# Mutating a nanobody against a GntR-type helix-turn-helix protein

The target was an HTH gntR-type domain-containing protein, with this sequence: MSSAGQPGRSAMPIPMSSRQIADDLTARIRSSEYPPGSKLPSLRELADLYSVSVSTIQRALELTRDRGLTVGRAGAGVYVAEA

The starting binder was a 120-residue nanobody: QVQLQESGGGLVQAGGSLRLSCAASGSIRRVLAWGWYRQAPGKQRELVAHSISESYTEYADSVKGRFTISRDNAKNTVYLQMNSLKPEDTAVYYCNAKVLGRSGTIGEYWGQGTQVTVSS

Here is the predicted structure of the unmutated complex.
């Protein structure tokens, strides 16, 4: 069971915004959790990781692209920019 | 193949403390996120604490201020410090991890659980 919304609970934290996720991905890239030139996890994997929709991840990745941190490669996914 | 192993459960009187540990082993490039869940008899499993990253930690309202999740990335280990325990904290506690494997894909893994019993 991988969905964060399935476990029973009385209150959920406020979901991370696209900006918060972009900031967290920026920190992970800068710490080399995702090294330069490496492939990022898929949109679905990132959505599961942050417990948000795929569209929220897409918006976050637009921000990381605008920051020069990531690049898309057609048919292959999103990669960390070379340093 | 990744395995999670919890430890640190036991019997404790109300007001007491326990520290749970969970160690991940196997084919691991990096553990990306950790979680602690619990399930009391006859109830659904519920989130207790979730460390999405080193910067973002979430707690169930029922445990805020009493429980603290922390991680040791070098040992691939997560901890749950449980203070001011109450009888309603009695449950089996499960470790959860989202792991970047050597294959480059993310897997989700669960431990076998450790019993925590808080006597009044």

Every structure and outcome here came from computation, and none was measured in an experiment. Residues are numbered sequentially along each chain, not by an antibody scheme.

In the starting model, all three binding loops touched the target. From CDR1, R30 formed a salt bridge with target E33, while L32 lay against target E33 and L49. From CDR2, I52, Y56 and E58 rested on target Y50, M16 and P13 respectively, and S53 hydrogen-bonded to target D24. The backbones of binder L32 and I52 both bonded to target R28.

From CDR3, K98 bonded to the backbone of target D48 and leaned on L49, and I106 covered target P41 and E45. Framework residue Y37 touched target P7. Each step mutated the running best and was compared with it.

## Step 1: S55G

S55G in CDR2 caused a large predicted loss. The serine had only grazed target D24, yet the glycine variant could not be placed reliably on the target. So faint a contact does not explain the result, though glycine may have made the loop too flexible.

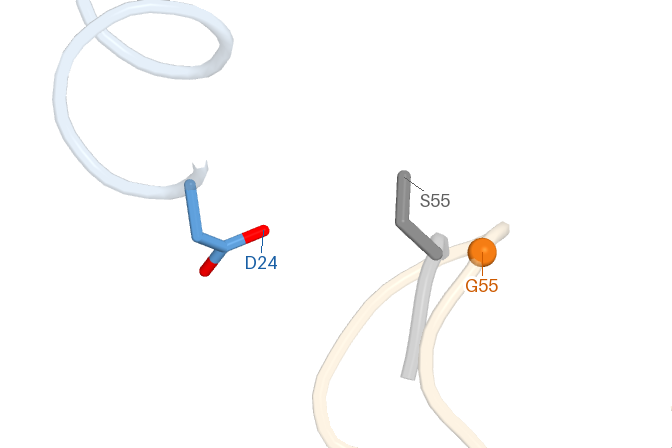
Binder mutation S55G near target D24, with the old side chain in gray, the new residue in orange and the target in blue. The close-ups each come from a single predicted structure, whose polar contacts are dashed; the text follows the consensus of the predictions, so the two can differ.

## Step 2: R30N/T105N

With R30N/T105N, the design ranked worse. In CDR1, N30 still lay against target E33, but a neutral hydrogen bond replaced the salt bridge. In CDR3, N105 lost the threonine's light touch on target E45, and the binder shifted. Either mutation could have been responsible.

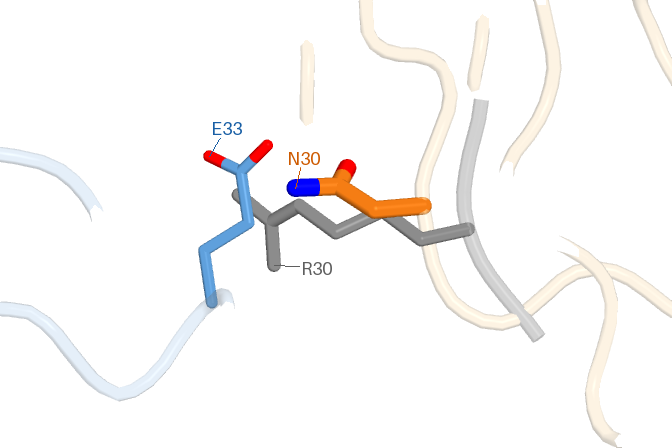
Binder mutation R30N beside target E33.

## Step 3: K98Y/T105S

K98Y/T105S, both in CDR3, brought a predicted gain. Y98 gave up the lysine's hydrogen bond to the backbone of target D48 and lay against D48 and L49. S105 hydrogen-bonded to target E45, which the threonine had hardly reached. The pose shifted, and binder I106 gained contact with target L49.

An aromatic ring plausibly suited the exposed leucine, and a small hydroxyl the glutamate, but neither mutation was tested alone. Both were carried forward.

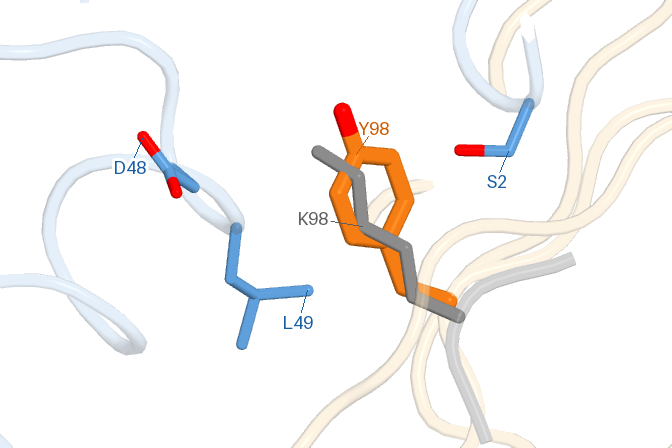
Binder mutation K98Y with target S2, D48 and L49.

## Step 4: S53T

The modelled interface deteriorated sharply with S53T. Binder S53 had hydrogen-bonded to target D24, whereas the variant had no dependable pose. Threonine keeps the hydroxyl but adds a methyl group close to the backbone, which may have crowded the site or disturbed the CDR2 turn.

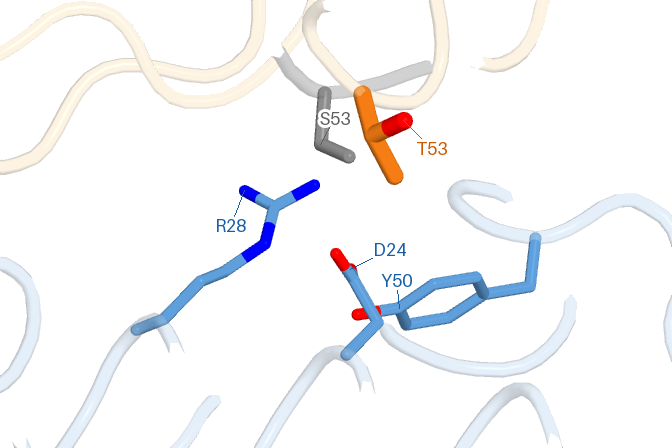
Binder mutation S53T with target D24, R28 and Y50.

## Step 5: R30Y/S53A

R30Y/S53A ranked far worse. In the running best, binder R30 rested on target E33 and binder S53 bonded to target D24; after the mutations, the nanobody's position was uncertain. Alanine cannot make that side-chain bond, and a rigid tyrosine ring might fit poorly beside E33, but the two effects could not be separated.

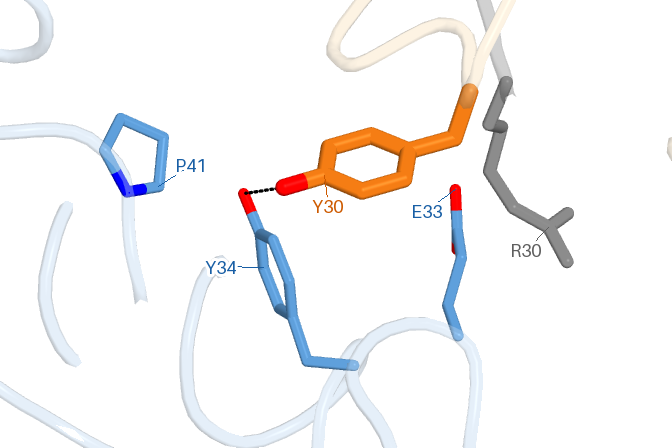
Binder mutation R30Y with target E33, Y34 and P41.

## Step 6: S55E/S105T

Predicted binding was greatly reduced by S55E/S105T, and no convincing complex emerged. Binder S55 had lacked a stable contact, while S105 had bonded to target E45. Restoring threonine may have cost that bond, or the new glutamate may have been repelled by the acidic surface around target D24.

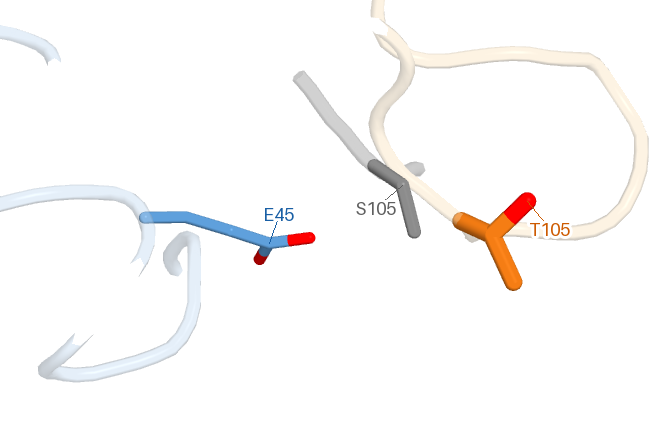
Binder mutation S105T beside target E45.

## Step 7: Y56S

Y56S in CDR2 led to a large predicted loss. The tyrosine had lain across target M16 and D24, and with serine the binder found no reliable placement. Methionine packs well against aromatic rings, and serine was probably too small to supply that surface.

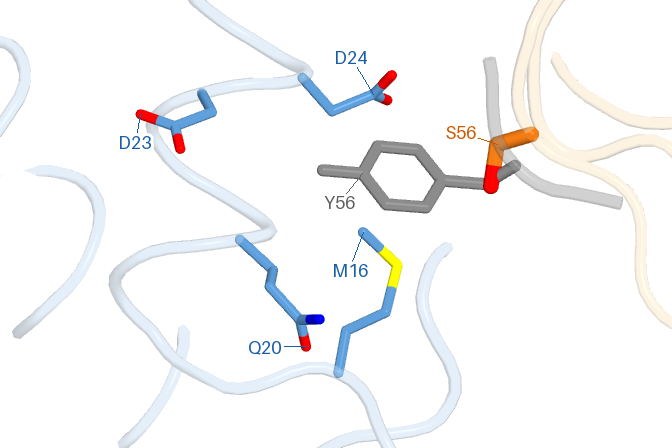
Binder mutation Y56S, laid onto the earlier design's pose, with target M16, Q20, D23 and D24.

## Step 8: R30S

The modelled interface improved with R30S. By this stage the arginine only leaned on target E33, without its original salt bridge. Serine kept the contact and added a hydrogen bond, suggesting that a short donor suited this carboxylate better.

Elsewhere, binder L32 gained packing against target R28, and binder Y56 bonded to the backbone of target I14, although the bond from binder S53 to target D24 disappeared. R30S joined the running best.

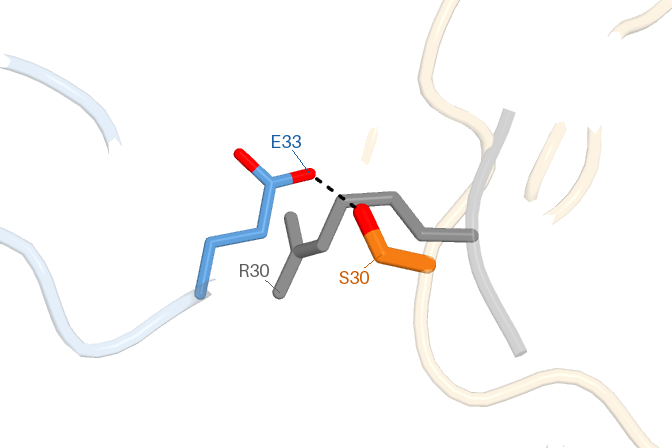
Binder mutation R30S beside target E33.

## Step 9: E58S

E58S left predicted binding essentially unchanged and was not kept. Serine touched target P13 as glutamate had, so that contact apparently needed no charge. Binder Y56 traded its bond to target I14 for contact with Q20, and binder L32 lost its packing against target R28.

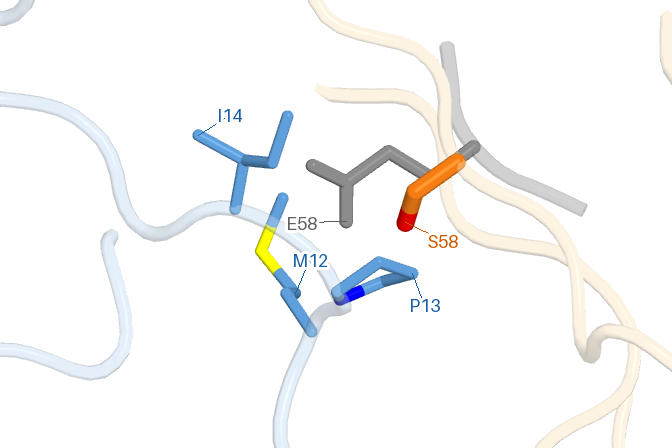
Binder mutation E58S with target M12, P13 and I14.

## Step 10: S53H

S53H ranked about level with the running best, so serine stayed. Both residues only brushed target D24, and binder L32 lost contact with target E33. With the hydrogen bond to D24 already gone, there may have been little to lose, and size alone was evidently no obstacle at position 53.

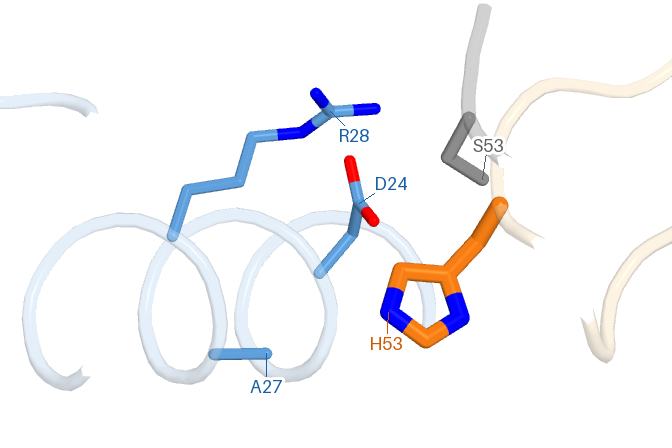
Binder mutation S53H with target D24, A27 and R28.

## Step 11: L32P

With L32P in CDR1, the modelled interface deteriorated severely. Leucine had nestled among target R28, E33 and L49 while its backbone bonded to R28. The proline variant had no trustworthy pose. Proline constrains the backbone and lacks leucine's reach, so it probably disrupted both kinds of contact.

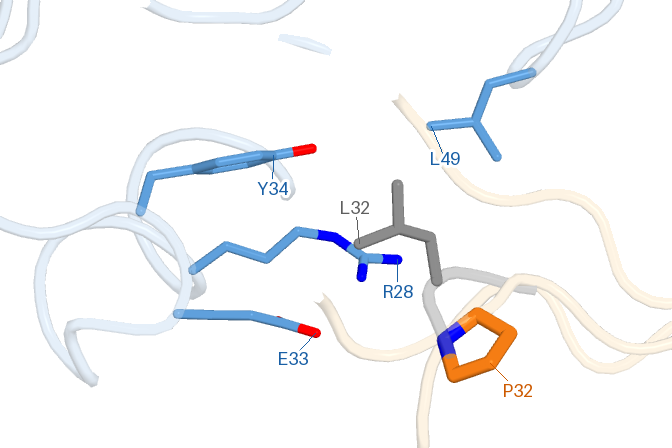
Binder mutation L32P, laid onto the earlier design's pose, with target R28, E33, Y34 and L49.

## Step 12: Y56F

Y56F made no appreciable difference to the ranking and was not adopted. Without the hydroxyl, the bond to the backbone of target I14 vanished, but the ring stayed on target M16 and also met Q20. Set beside Y56S, this suggested that the ring mattered more than its hydroxyl.

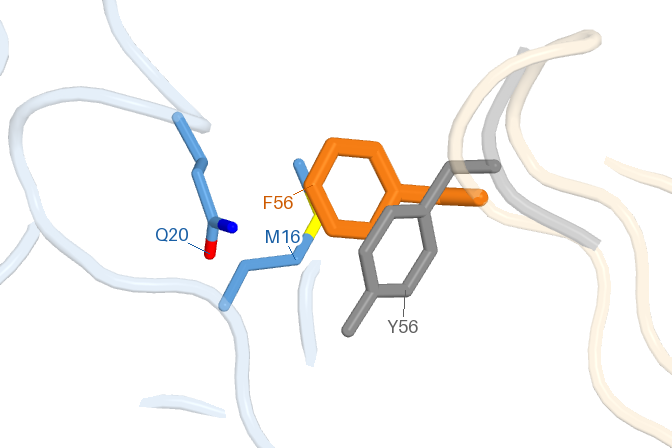
Binder mutation Y56F with target M16 and Q20, the old binder laid onto the new pose.

## Step 13: I52N

I52N in CDR2 produced a large predicted loss. Isoleucine had sat against target Y50, with its backbone bonded to target R28. The variant docked differently, with N52 touching target P13 and I14 and bonding to the I14 backbone. A polar amide was probably a poor match for the original hydrophobic site, and the new contacts did not compensate.

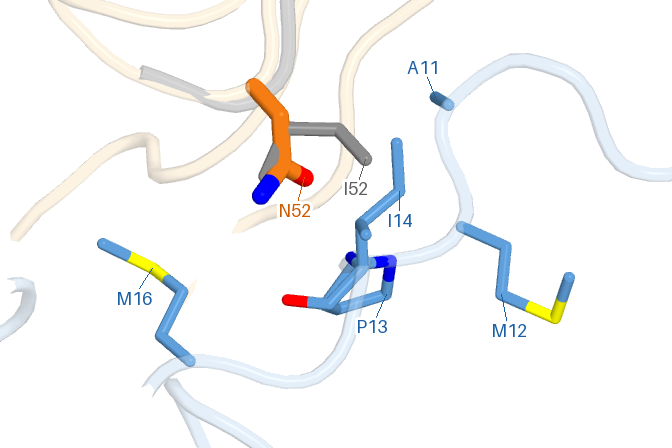
Binder mutation I52N with target A11, M12, P13, I14 and M16, the old binder laid onto the new pose.

## Step 14: Y56F/L100V

The pair Y56F/L100V ranked far worse and could not be positioned with confidence. Binder Y56 had contacted target I14 and M16, and L100 in CDR3 had rested on target Y34. Because Y56F alone was neutral, the likely cause was L100V or the combination. The shorter valine may have failed to reach Y34.

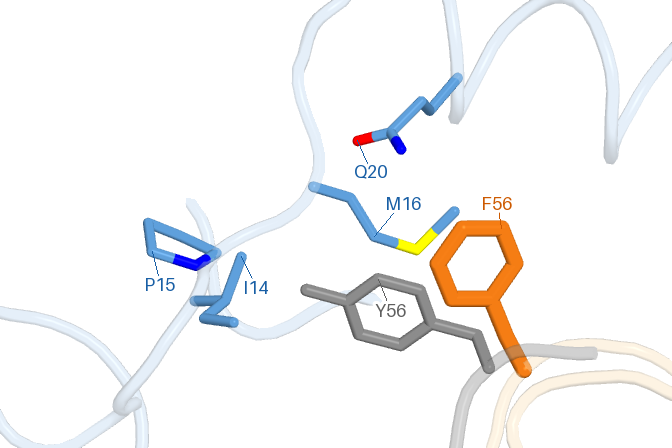
Binder mutation Y56F with target I14, P15, M16 and Q20.

## Step 15: I52L

Predicted binding was improved by I52L. Leucine preserved the backbone bond to target R28 and the contact with Y50, and it also reached target M16 and L49. Binder Y56 exchanged its bond to target I14 for packing against Q20.

Leucine is as hydrophobic as isoleucine but branches farther from the backbone, which seemingly let it fill this patch more fully. I52L was carried forward.

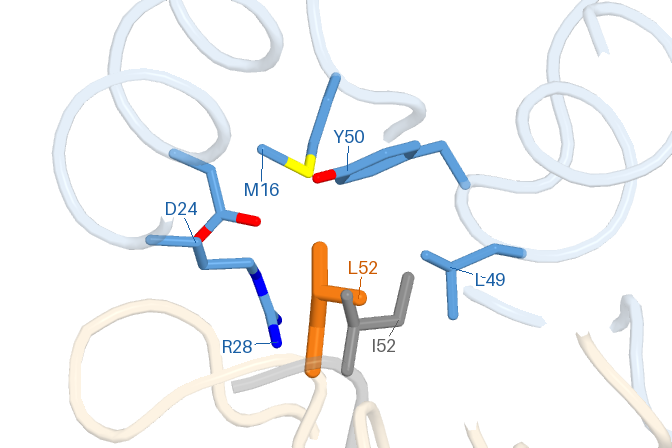
Binder mutation I52L with target M16, D24, R28, L49 and Y50.

## Step 16: E58S

E58S, now made alongside L52, left the ranking about the same and was set aside. This time serine did not maintain the glutamate's contact with target P13, which implied that the contact contributed little.

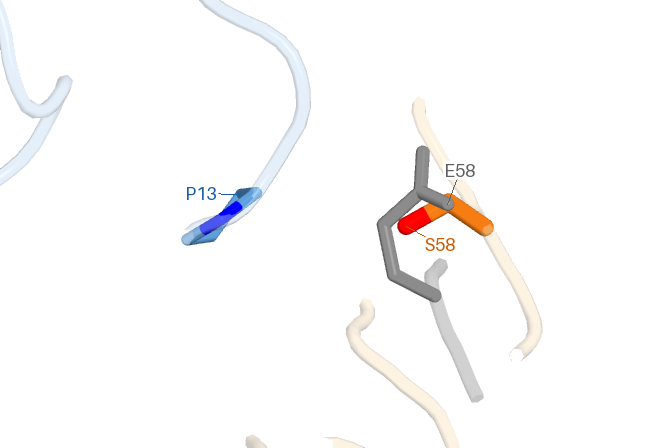
Binder mutation E58S near target P13.

## Step 17: S53T

On the current running best, S53T gave a predicted loss. Threonine pressed against target D24, which serine had scarcely touched, so closer contact did not mean a better design. As histidine had been tolerated and threonine lost twice, branching next to the backbone may have been the problem.

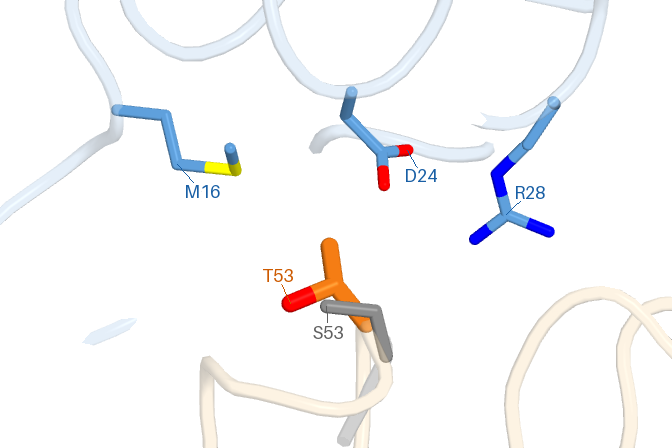
Binder mutation S53T with target M16, D24 and R28.

## Step 18: R29Y/G101L

R29Y/G101L ranked worse. In CDR1, tyrosine lay on target P35 as arginine had, and in CDR3 neither glycine nor leucine at 101 made a lasting target contact. These contacts did not explain the loss.

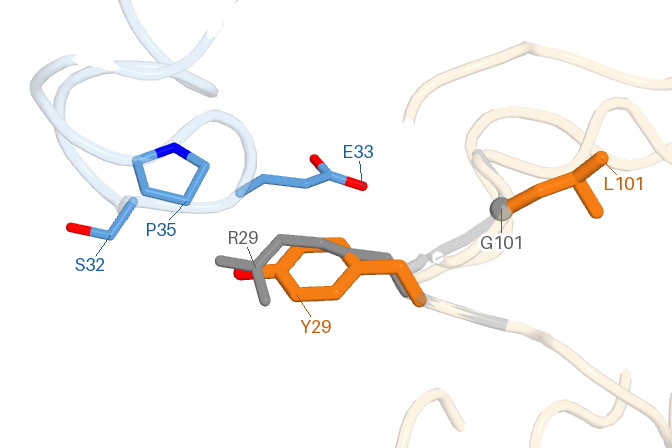
Binder mutations R29Y/G101L with target S32, E33 and P35.

## Step 19: R29Y

R29Y alone greatly reduced predicted binding. Arginine had rested on target P35, while the tyrosine variant had no well-defined pose. A flexible, positive side chain may suit this spot near target E33 better than a ring. Why the loss was milder alongside G101L remained unclear.

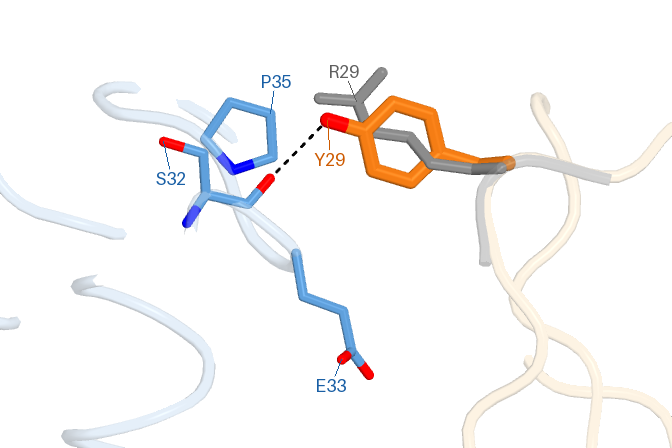
Binder mutation R29Y with target S32, E33 and P35.

## The resulting design

The best design came from step 15 and carried R30S/I52L/K98Y/T105S: QVQLQESGGGLVQAGGSLRLSCAASGSIRSVLAWGWYRQAPGKQRELVAHSLSESYTEYADSVKGRFTISRDNAKNTVYLQMNSLKPEDTAVYYCNAYVLGRSGSIGEYWGQGTQVTVSS

It ranked far better than the start, and its interface was predicted with confidence. In this model, target R9 also formed a hydrogen bond with binder Y98 and a salt bridge with binder E108, while framework Q44 touched target P7.

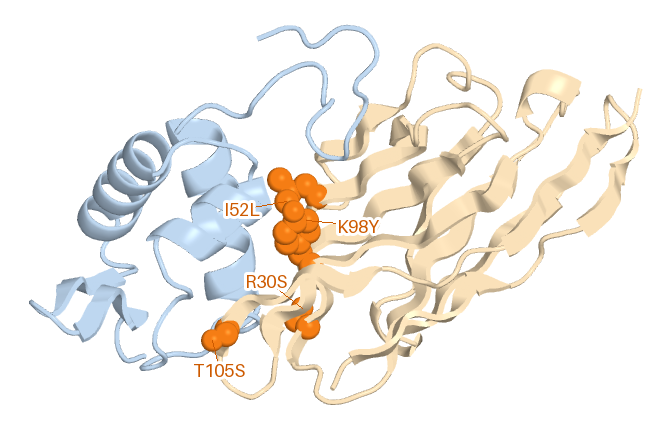
The whole final complex, with the target in pale blue, the binder in pale orange and the side chains that differ from the start as orange spheres.

## What this target wants from a binder

The predictions favored hydrophobic coverage of target M16, L49 and Y50, together with backbone hydrogen bonds to target R28. Leucines at binder positions 32 and 52 supplied both, supported by I106 and an aromatic ring at 56, where tyrosine and phenylalanine served about equally.

Around that core, they favored a small hydrogen-bond donor at binder position 30 facing target E33, arginine at 29 on target P35, and probably leucine at 100 on target Y34. Binder Y98 and S105 were favored as a pair along the target helix bearing E45, D48 and L49. Binder position 58 appeared to matter little.

The binder changes to avoid, by these predictions, were proline at 32, a polar amide at 52, loss of the ring at 56, threonine at 53, glycine at 55 and tyrosine at 29. Positions 53 and 55 showed that even a residue with little target contact could be costly to change.